# Substitutions in a nanobody against an Erwiniaceae phage tail protein

The target is a phage tail protein from Erwiniaceae.

Target sequence: MNMLWSAKNNVFIPVLMRQQYETAGWDLSDCNEASSELVVKYMGQAPVGKMRISGSNSLPQWGDIPENPAENQQSTDK

Starting nanobody, numbered sequentially: QVQLQESGGGLVQAGGSLRLSCAASGRTFSIVLMAWFRQTPGKEREFVAAIDLSDGSTLYADSVKGRLTISRGNAKNTVSLQMNVLKPDDTAVYYCAALTITRSSADFYWGQGTQVTVSS

Here is the predicted structure of the unmutated complex.
């Protein structure tokens, strides 16, 4: 299974779907191939009090949920 | 938009086998992969396995490789988890999950979970 991580969109995408999303207007220019370790750790449910964010290296990480998350789009809290 | 129903959990002795199933319903055409996670009390949900529904490719956590097998089921948008050589450490609630990707969003849906208990 080959997955991409899109830091700009805060989402994992199967590599096979990339062209379909680019055609639909998603900006996937900064996508990186996601290692199995990243997918295993960050694709699922966030820990209590955390949400998935893009880190300084454009890789997924868990960050603290802001007190007022009005400016946060693409929340991982599902 | 997407509902997931797990089945097949139960009590099994160590060394035994169990087969879990999960069926997705609702707006299932947007599902791109299905997965299993598991959770023990006091710990975070941990990834077990995933399968891409279009090409059948799989991904496994290292702790379950060679013992647990995810596969597409007979019905569309159904997956199963064959669990062999079960250990007490495999005791957990097993959750089915689906990743949906649409033009405007990517979302992760969860089932309610099924208990698997492995006794020594």
């Amino acid at each position: 299974m080959n997955m991409l991580w899109s830091a700009k969109n805060n989402v994992f995408i199967p590599v096979l779907m990339r062209q379909q999303y680019e055609t639909a207007g998603w900006d996937l220019s900064d996508c990186n191939e996601a290692s199995s370790e990243l997918v295993v750790k960050y694709m699922g449910q966030a820990p209590v009090g955390k949400m998935r964010i893009s880190g300084s290296n454009s890789l997924p990480q868990w960050g603290d949920i802001p007190e007022n998350p009005a400016e946060n789009q693409q929340s991982t809290d599902k | 938009q997407v509902q997931l129903q797990e089945s097949g959990g139960g009590l099994v002795q160590a060394g035994g086998s169990l087969r879990l199933s999960c069926a997705a319903s609702g707006r299932t055409f947007s599902i791109v992969l299905m997965a299993w996670f598991r959770q023990t009390p006091g710990k975070e949900r941990e990834f077990v396995a995933a399968i891409d529904l279009s090409d059948g490719s799989t991904l496994y956590a290292d702790s379950v490789k060679g013992r647990l097998t995810i596969s597409r089921g007979n019905a569309k948008n159904t997956v199963s988890l064959q669990m062999n050589v079960l250990k007490p450490d495999d005791t957990a609630v097993y959750y089915c999950a689906a990743l949906t990707i649409t033009r405007s969003s990517a979302d992760f849906y969860w089932g309610q979970g099924t208990q698997v208990t492995v006794s020594s």

All structures and changes in binding described here are computed predictions, not laboratory measurements.

## R103K+F108L

R103K+F108L is predicted to weaken binding relative to the starting design, the first baseline. In the binder's CDR3, Arg103 packs against target Ala24 and makes a backbone hydrogen bond with Trp26, while Phe108 rests on target Met43. Both side chains shrink, and the model no longer places the binder reliably. The pair is dropped.

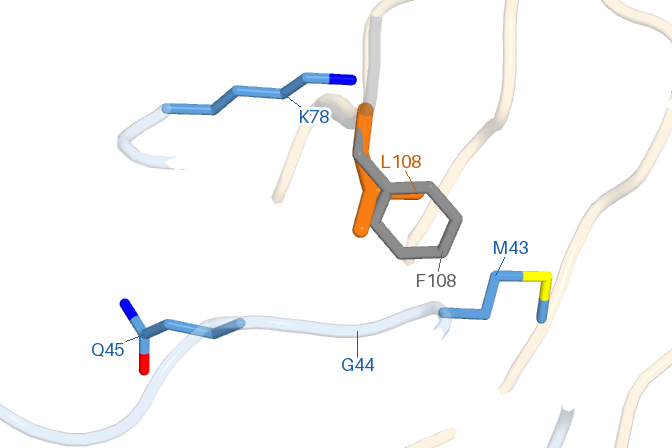
F108L, overlaid on the earlier pose near target Met43, Gly44 and Gln45, with the old side chain gray, the new one orange and target residues blue. Dashes in these pictures mark polar contacts in a single prediction; some don't hold up in repeat predictions, and the text doesn't count them.

## F108L

With F108L alone, predicted affinity falls. The binding pose is again uncertain, so the cause is hard to read, but leucine may cover target Met43 less well than phenylalanine in this version of the loop. The baseline stands.

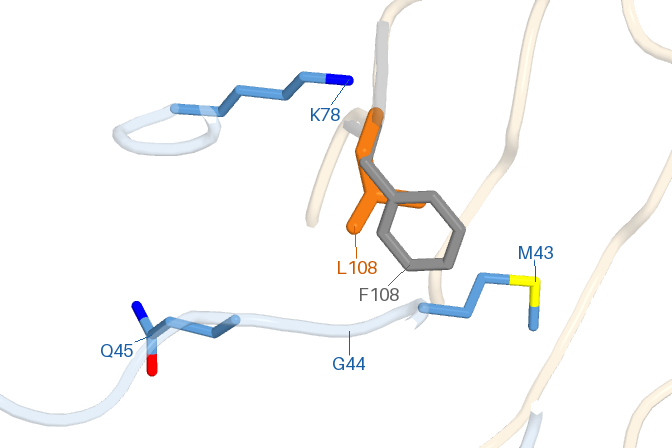
F108L, overlaid on the earlier pose beside target Met43, Gly44 and Gln45.

## D107G

D107G is predicted to strengthen binding. Neither aspartate nor glycine at this CDR3 position holds a steady contact with the target, and binder Ile101, Ala106 and Trp110 lose contacts with target Ile13, Val11 and Gly44, respectively. The contacts do not explain the gain, though glycine may let the loop settle more comfortably. This design becomes the baseline.

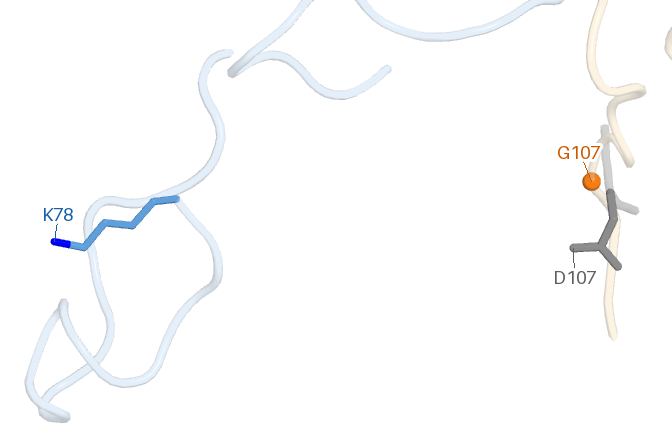
D107G, shown with target Lys78.

## S57T

The predicted effect of S57T is negative. Ser57 in CDR2 packs against target Met1, and with threonine the complex cannot be modelled with confidence. The added methyl group may crowd a close fit, and serine stays.

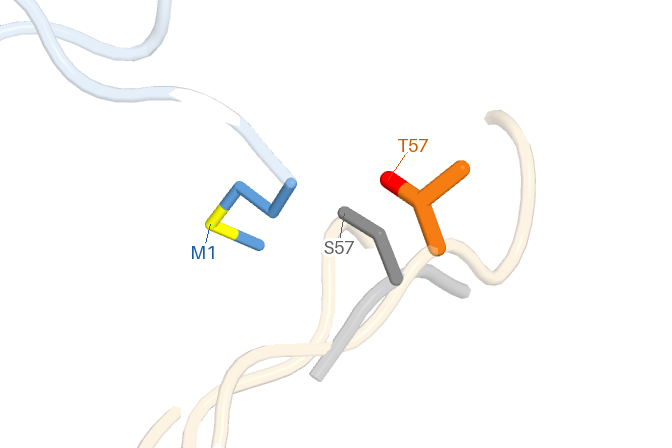
S57T beside target Met1.

## I101T+F108L

I101T+F108L brings a large predicted gain. Binder Ile101 lies against target Tyr21 and Trp26, whereas the smaller, polar Thr101 packs on Gln20 and Tyr21 and forms a backbone hydrogen bond with Trp26. Leu108 keeps the contact with target Met43. Binder Ser54 now reaches target Met17, Thr100 gains a backbone hydrogen bond with Tyr21, and Arg103 packs on Trp26, although Thr58 loses its backbone bond to Met1.

The earlier predicted loss with F108L hints that threonine drives the change, but that design lacked Gly107, and I101T is not tested alone. Both substitutions enter the baseline.

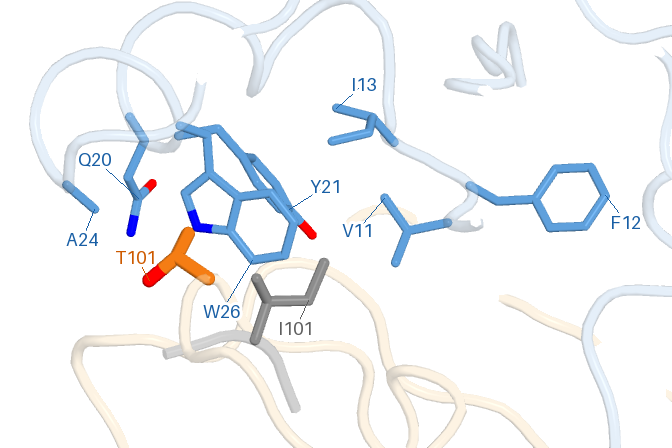
I101T among target Gln20, Tyr21, Ala24 and Trp26.

## L53W+T101I

Predicted affinity falls sharply with L53W+T101I. Leu53 in CDR2 only grazes target Met17, while Thr101 engages target Gln20, Tyr21 and Trp26. No dependable pose emerges. Losing the threonine is a plausible cause, but the bulky tryptophan arrives at the same time. Neither is kept.

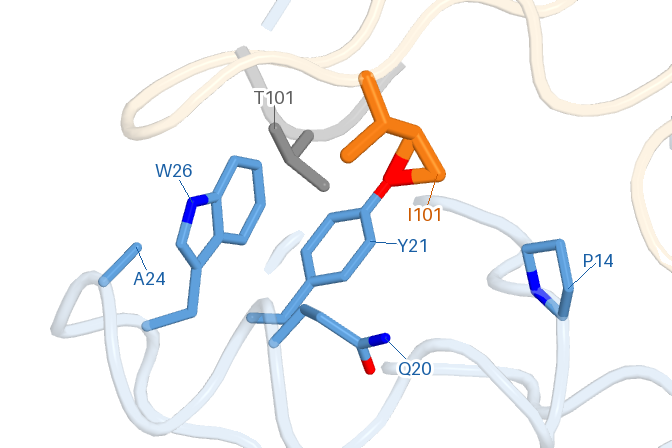
T101I near target Gln20, Tyr21 and Trp26.

## S30H+L108Y

S30H+L108Y is predicted to diminish binding greatly. Ser30 in CDR1 sits at the fringe of target Gln20, and Leu108 packs against target Met43. Both replacements bring larger side chains with rings and polar groups, and the binder's placement becomes unclear. Tyrosine's hydroxyl may suit the methionine surface poorly, though either substitution could be responsible. The baseline holds.

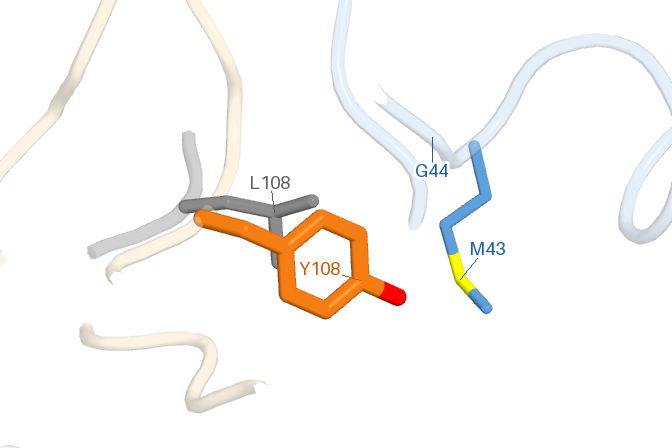
L108Y beside target Met43 and Gly44.

## A106P

A106P leaves predicted affinity essentially unchanged. Ala106 in CDR3 makes a backbone hydrogen bond with target Arg52, while proline only brushes Asn10, Val11 and Arg52. A stiffer loop may offset the lost bond, or the bond may contribute little. The baseline keeps alanine.

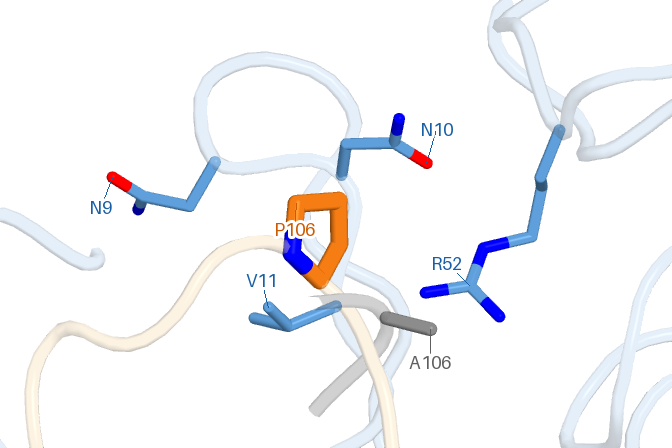
A106P near target Asn10, Val11 and Arg52.

## L33R+L59Y+L99V

A large predicted loss follows L33R+L59Y+L99V. Leu33 in CDR1 packs against target Met1, Met3, Pro14 and Met43; Leu59 in CDR2 against Met1, Ser36, Val39 and Val40; and Leu99 in CDR3 against Pro14. The substitutions add charge, add bulk and shorten a side chain on a mostly hydrophobic surface, and the pose becomes unreliable. Their effects cannot be separated, and all three leucines stay.

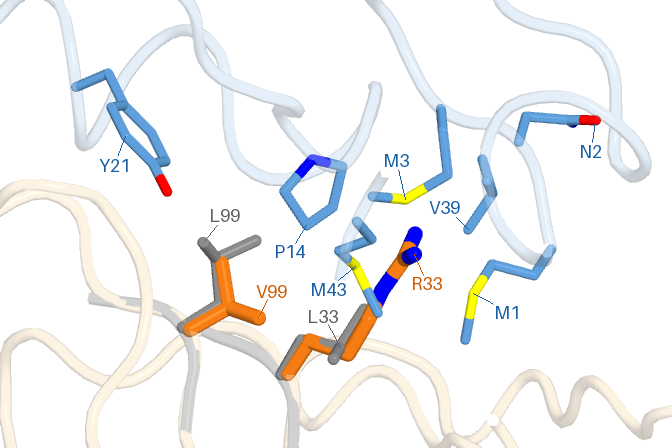
L33R and L99V, overlaid on the earlier pose near target Met1, Met3, Pro14 and Met43.

## T101H

T101H is predicted to weaken binding substantially. Histidine packs on target Tyr21 and hydrogen-bonds to it, but gives up threonine's contact with Gln20 and backbone bond with Trp26. Binder Val32 also loses target Tyr21, and Leu108 loses Met43. The ring seems too large to let the surrounding residues seat properly, so Thr101 remains.

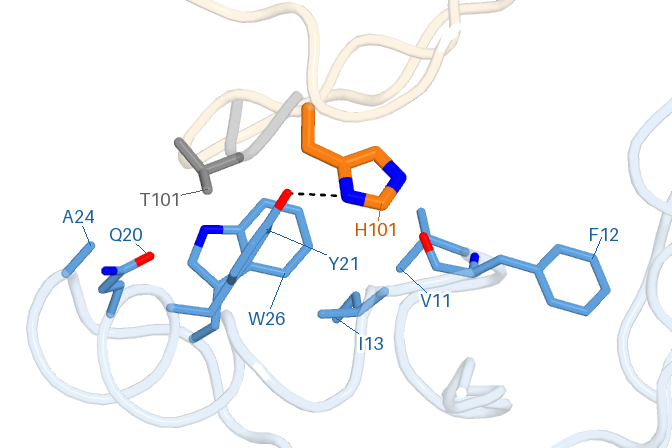
T101H among target Gln20, Tyr21 and Trp26.

## S57V+A106F

For S57V+A106F, the predicted effect is strongly negative. Ser57 lies against target Met1, and Ala106 has its backbone bond with target Arg52. The model finds no convincing arrangement for the variant. Valine branches like the threonine tried at 57 and may crowd the same spot, but phenylalanine's bulk could also matter. Both are discarded.

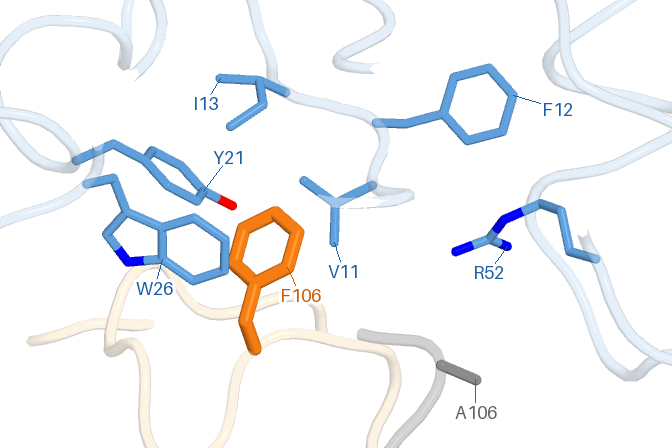
A106F, overlaid on the earlier pose near target Val11, Trp26 and Arg52.

## I51M+T58I

I51M+T58I is predicted to diminish binding. Both CDR2 positions make only glancing contact with target Met1, before and after, so the contacts offer no explanation. The original residues may help support the loop's shape, and they are retained.

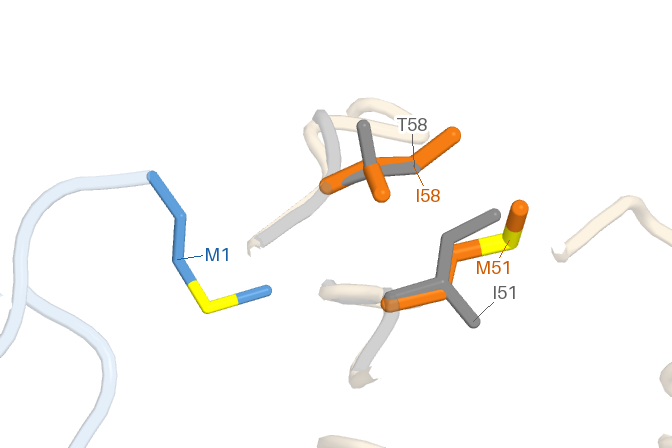
I51M and T58I near target Met1.

## R103K

R103K makes no appreciable difference to predicted binding. Arginine hydrogen-bonds to target Asn9, whereas lysine bonds to the backbone of Gly25, and both pack on Trp26. One long, positively charged side chain appears to stand in for the other. The baseline keeps arginine.

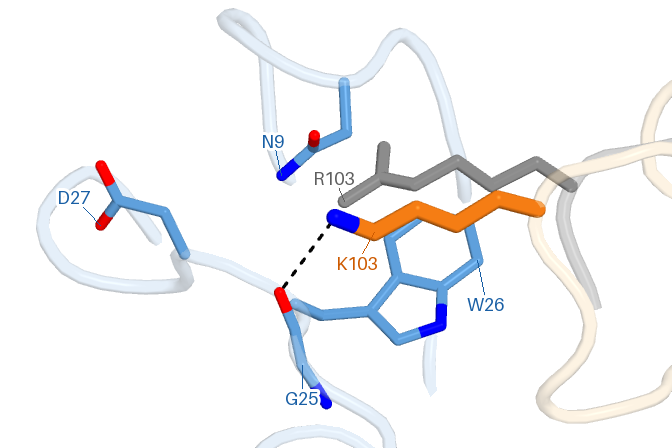
R103K with target Asn9, Gly25 and Trp26.

## S57V+T100L

Predicted affinity falls steeply with S57V+T100L. Ser57 contacts target Met1, and Thr100 in CDR3 makes a backbone hydrogen bond with target Tyr21. Leucine could in principle keep a backbone bond, but the pose is too uncertain to tell. Branching at 57 is again a suspect, although it is not isolated here. The pair is set aside.

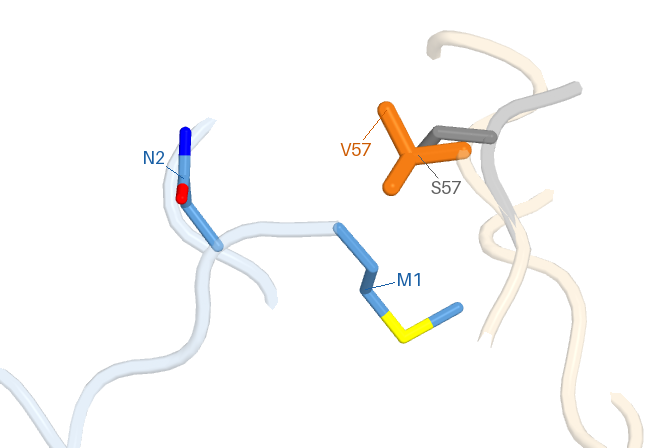
S57V, overlaid on the earlier pose beside target Met1 and Asn2.

## L33Y

L33Y alone produces a large predicted loss. Leu33 nestles among target Met1, Met3, Pro14 and Met43, and tyrosine leaves the binder without a well-defined position. This hydrophobic patch probably accommodates a compact aliphatic side chain better than a long ring with a polar tip. Leucine stays.

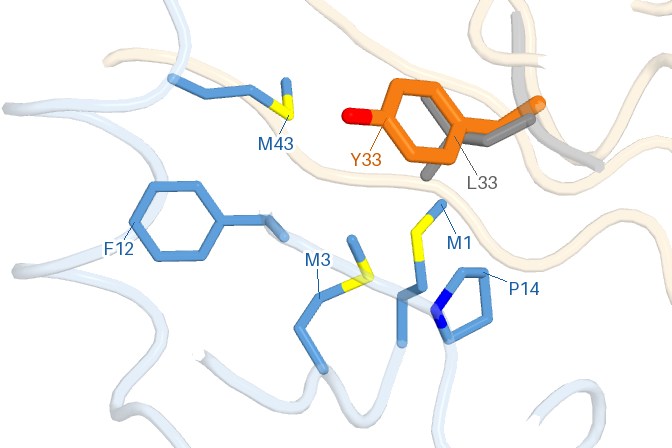
L33Y among target Met1, Met3, Pro14 and Met43.

## L53W+R103K+A106P

L53W+R103K+A106P is predicted to boost binding. Trp53, like leucine before it, only skims target Met17. Lys103 exchanges arginine's bond with target Asn9 for one to the Gly25 backbone and packs on Gly25 and Trp26. Pro106 gives up the backbone bond with target Arg52 and also settles against Trp26.

R103K and A106P were each predicted to be neutral alone, so they may cooperate around target Trp26, or L53W may contribute in a way its contacts do not show. All three join the baseline.

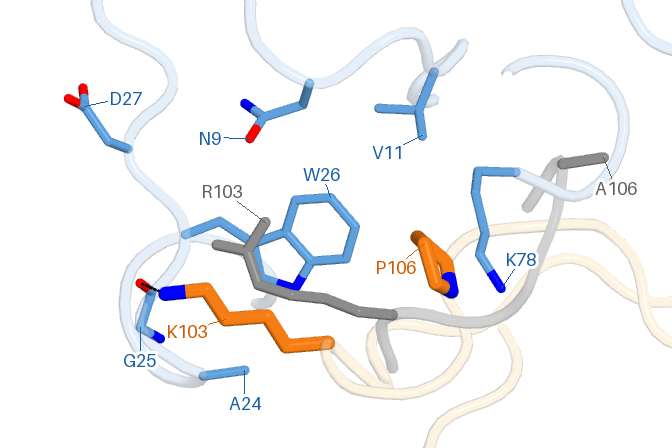
R103K and A106P near target Asn9, Gly25 and Trp26.

## I51A+T101E

I51A+T101E is predicted to weaken binding severely. Binder Ile51 is marginal to target Met1, while Thr101 fits against target Gln20 and Tyr21 and makes a backbone bond with Trp26. No trustworthy pose results. Glutamate may be too long and too charged for that site, and alanine may remove support from CDR2. Neither is adopted.

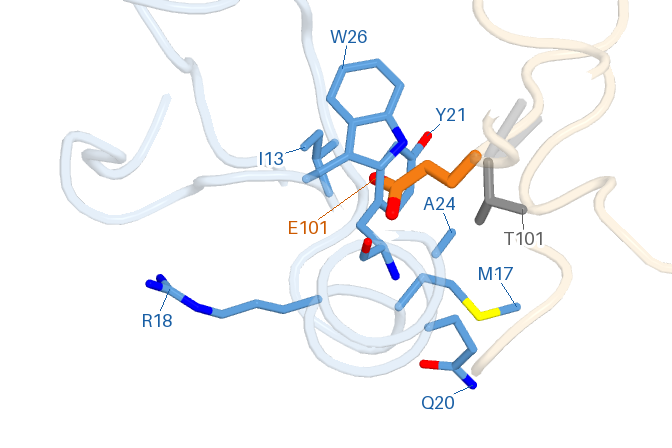
T101E, overlaid on the earlier pose near target Gln20, Tyr21 and Trp26.

## G107Y

With G107Y, predicted affinity falls. Glycine has no steady target contact, while tyrosine packs on target Val11, Met43 and Arg52 and hydrogen-bonds to the Phe12 backbone. However, binder Pro106 loses its contact with target Trp26. Glycine has now fared better than both aspartate and tyrosine, suggesting that backbone freedom matters more here than added contacts. The baseline keeps Gly107.

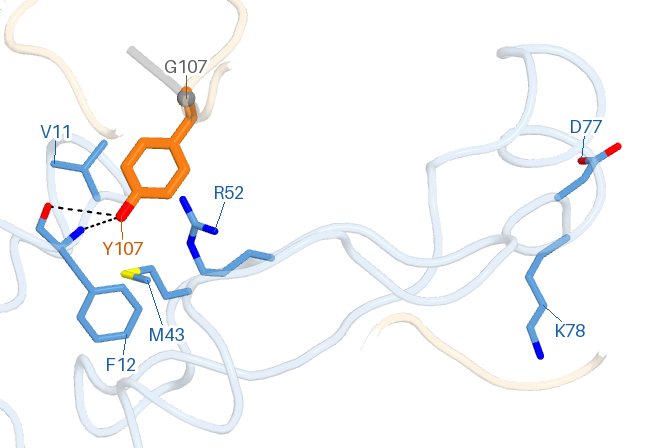
G107Y near target Val11, Phe12, Met43 and Arg52.

## T58I+L59R

T58I+L59R gives a large predicted loss. Binder Thr58 hardly meets target Met1, but Leu59 covers target Met1, Ser36, Val39 and Val40. The variant's binding mode is unresolved. A charge on this mostly nonpolar patch is a likely liability, though T58I also appeared in an earlier unfavorable pair. The baseline is unchanged.

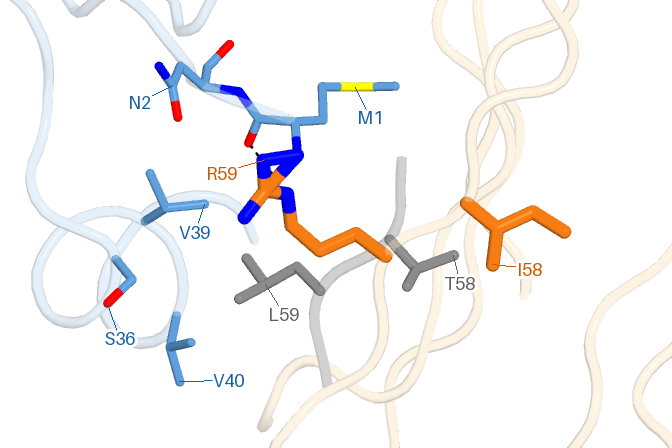
L59R and T58I, overlaid on the earlier pose near target Met1, Ser36, Val39 and Val40.

## What the predictions favor against this target

The best design carries L53W+I101T+R103K+A106P+D107G+F108L. Its interface is modelled with confidence, and its predicted binding is far stronger than that of the starting nanobody.

Final sequence: QVQLQESGGGLVQAGGSLRLSCAASGRTFSIVLMAWFRQTPGKEREFVAAIDWSDGSTLYADSVKGRLTISRGNAKNTVSLQMNVLKPDDTAVYYCAALTTTKSSPGLYWGQGTQVTVSS

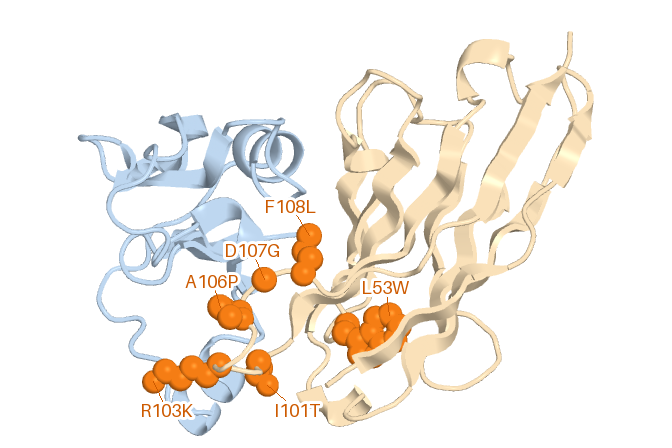
The final complex, with the target pale blue, the binder pale orange and side chains that differ from the start as orange spheres.

The predictions favor compact hydrophobic side chains on the target's methionine-rich surface: binder Leu33 against Met1, Met3 and Pro14, Leu59 against Met1, Val39 and Val40, and Leu108 against Met43 once Thr101 and Gly107 are in place. Binder Ser57 is best left small beside Met1. Framework Phe37, Glu44, Arg45, Phe47 and Trp110, never varied, cover the target from Val40 to Pro47.

Around target Tyr21 and Trp26, the predictions favor small threonines at binder positions 100 and 101, which make backbone hydrogen bonds, with the clearest evidence at 101. Lys103 and Pro106 pack on Trp26, and a flexible Gly107 follows them.

The substitutions to avoid, by these predictions, are larger residues at 101, branching at 57, a large side chain at 107, and charged or polar aromatic residues in place of the interface leucines, though several were seen only in combination. Extra contacts may not pay if they unseat the rest of CDR3.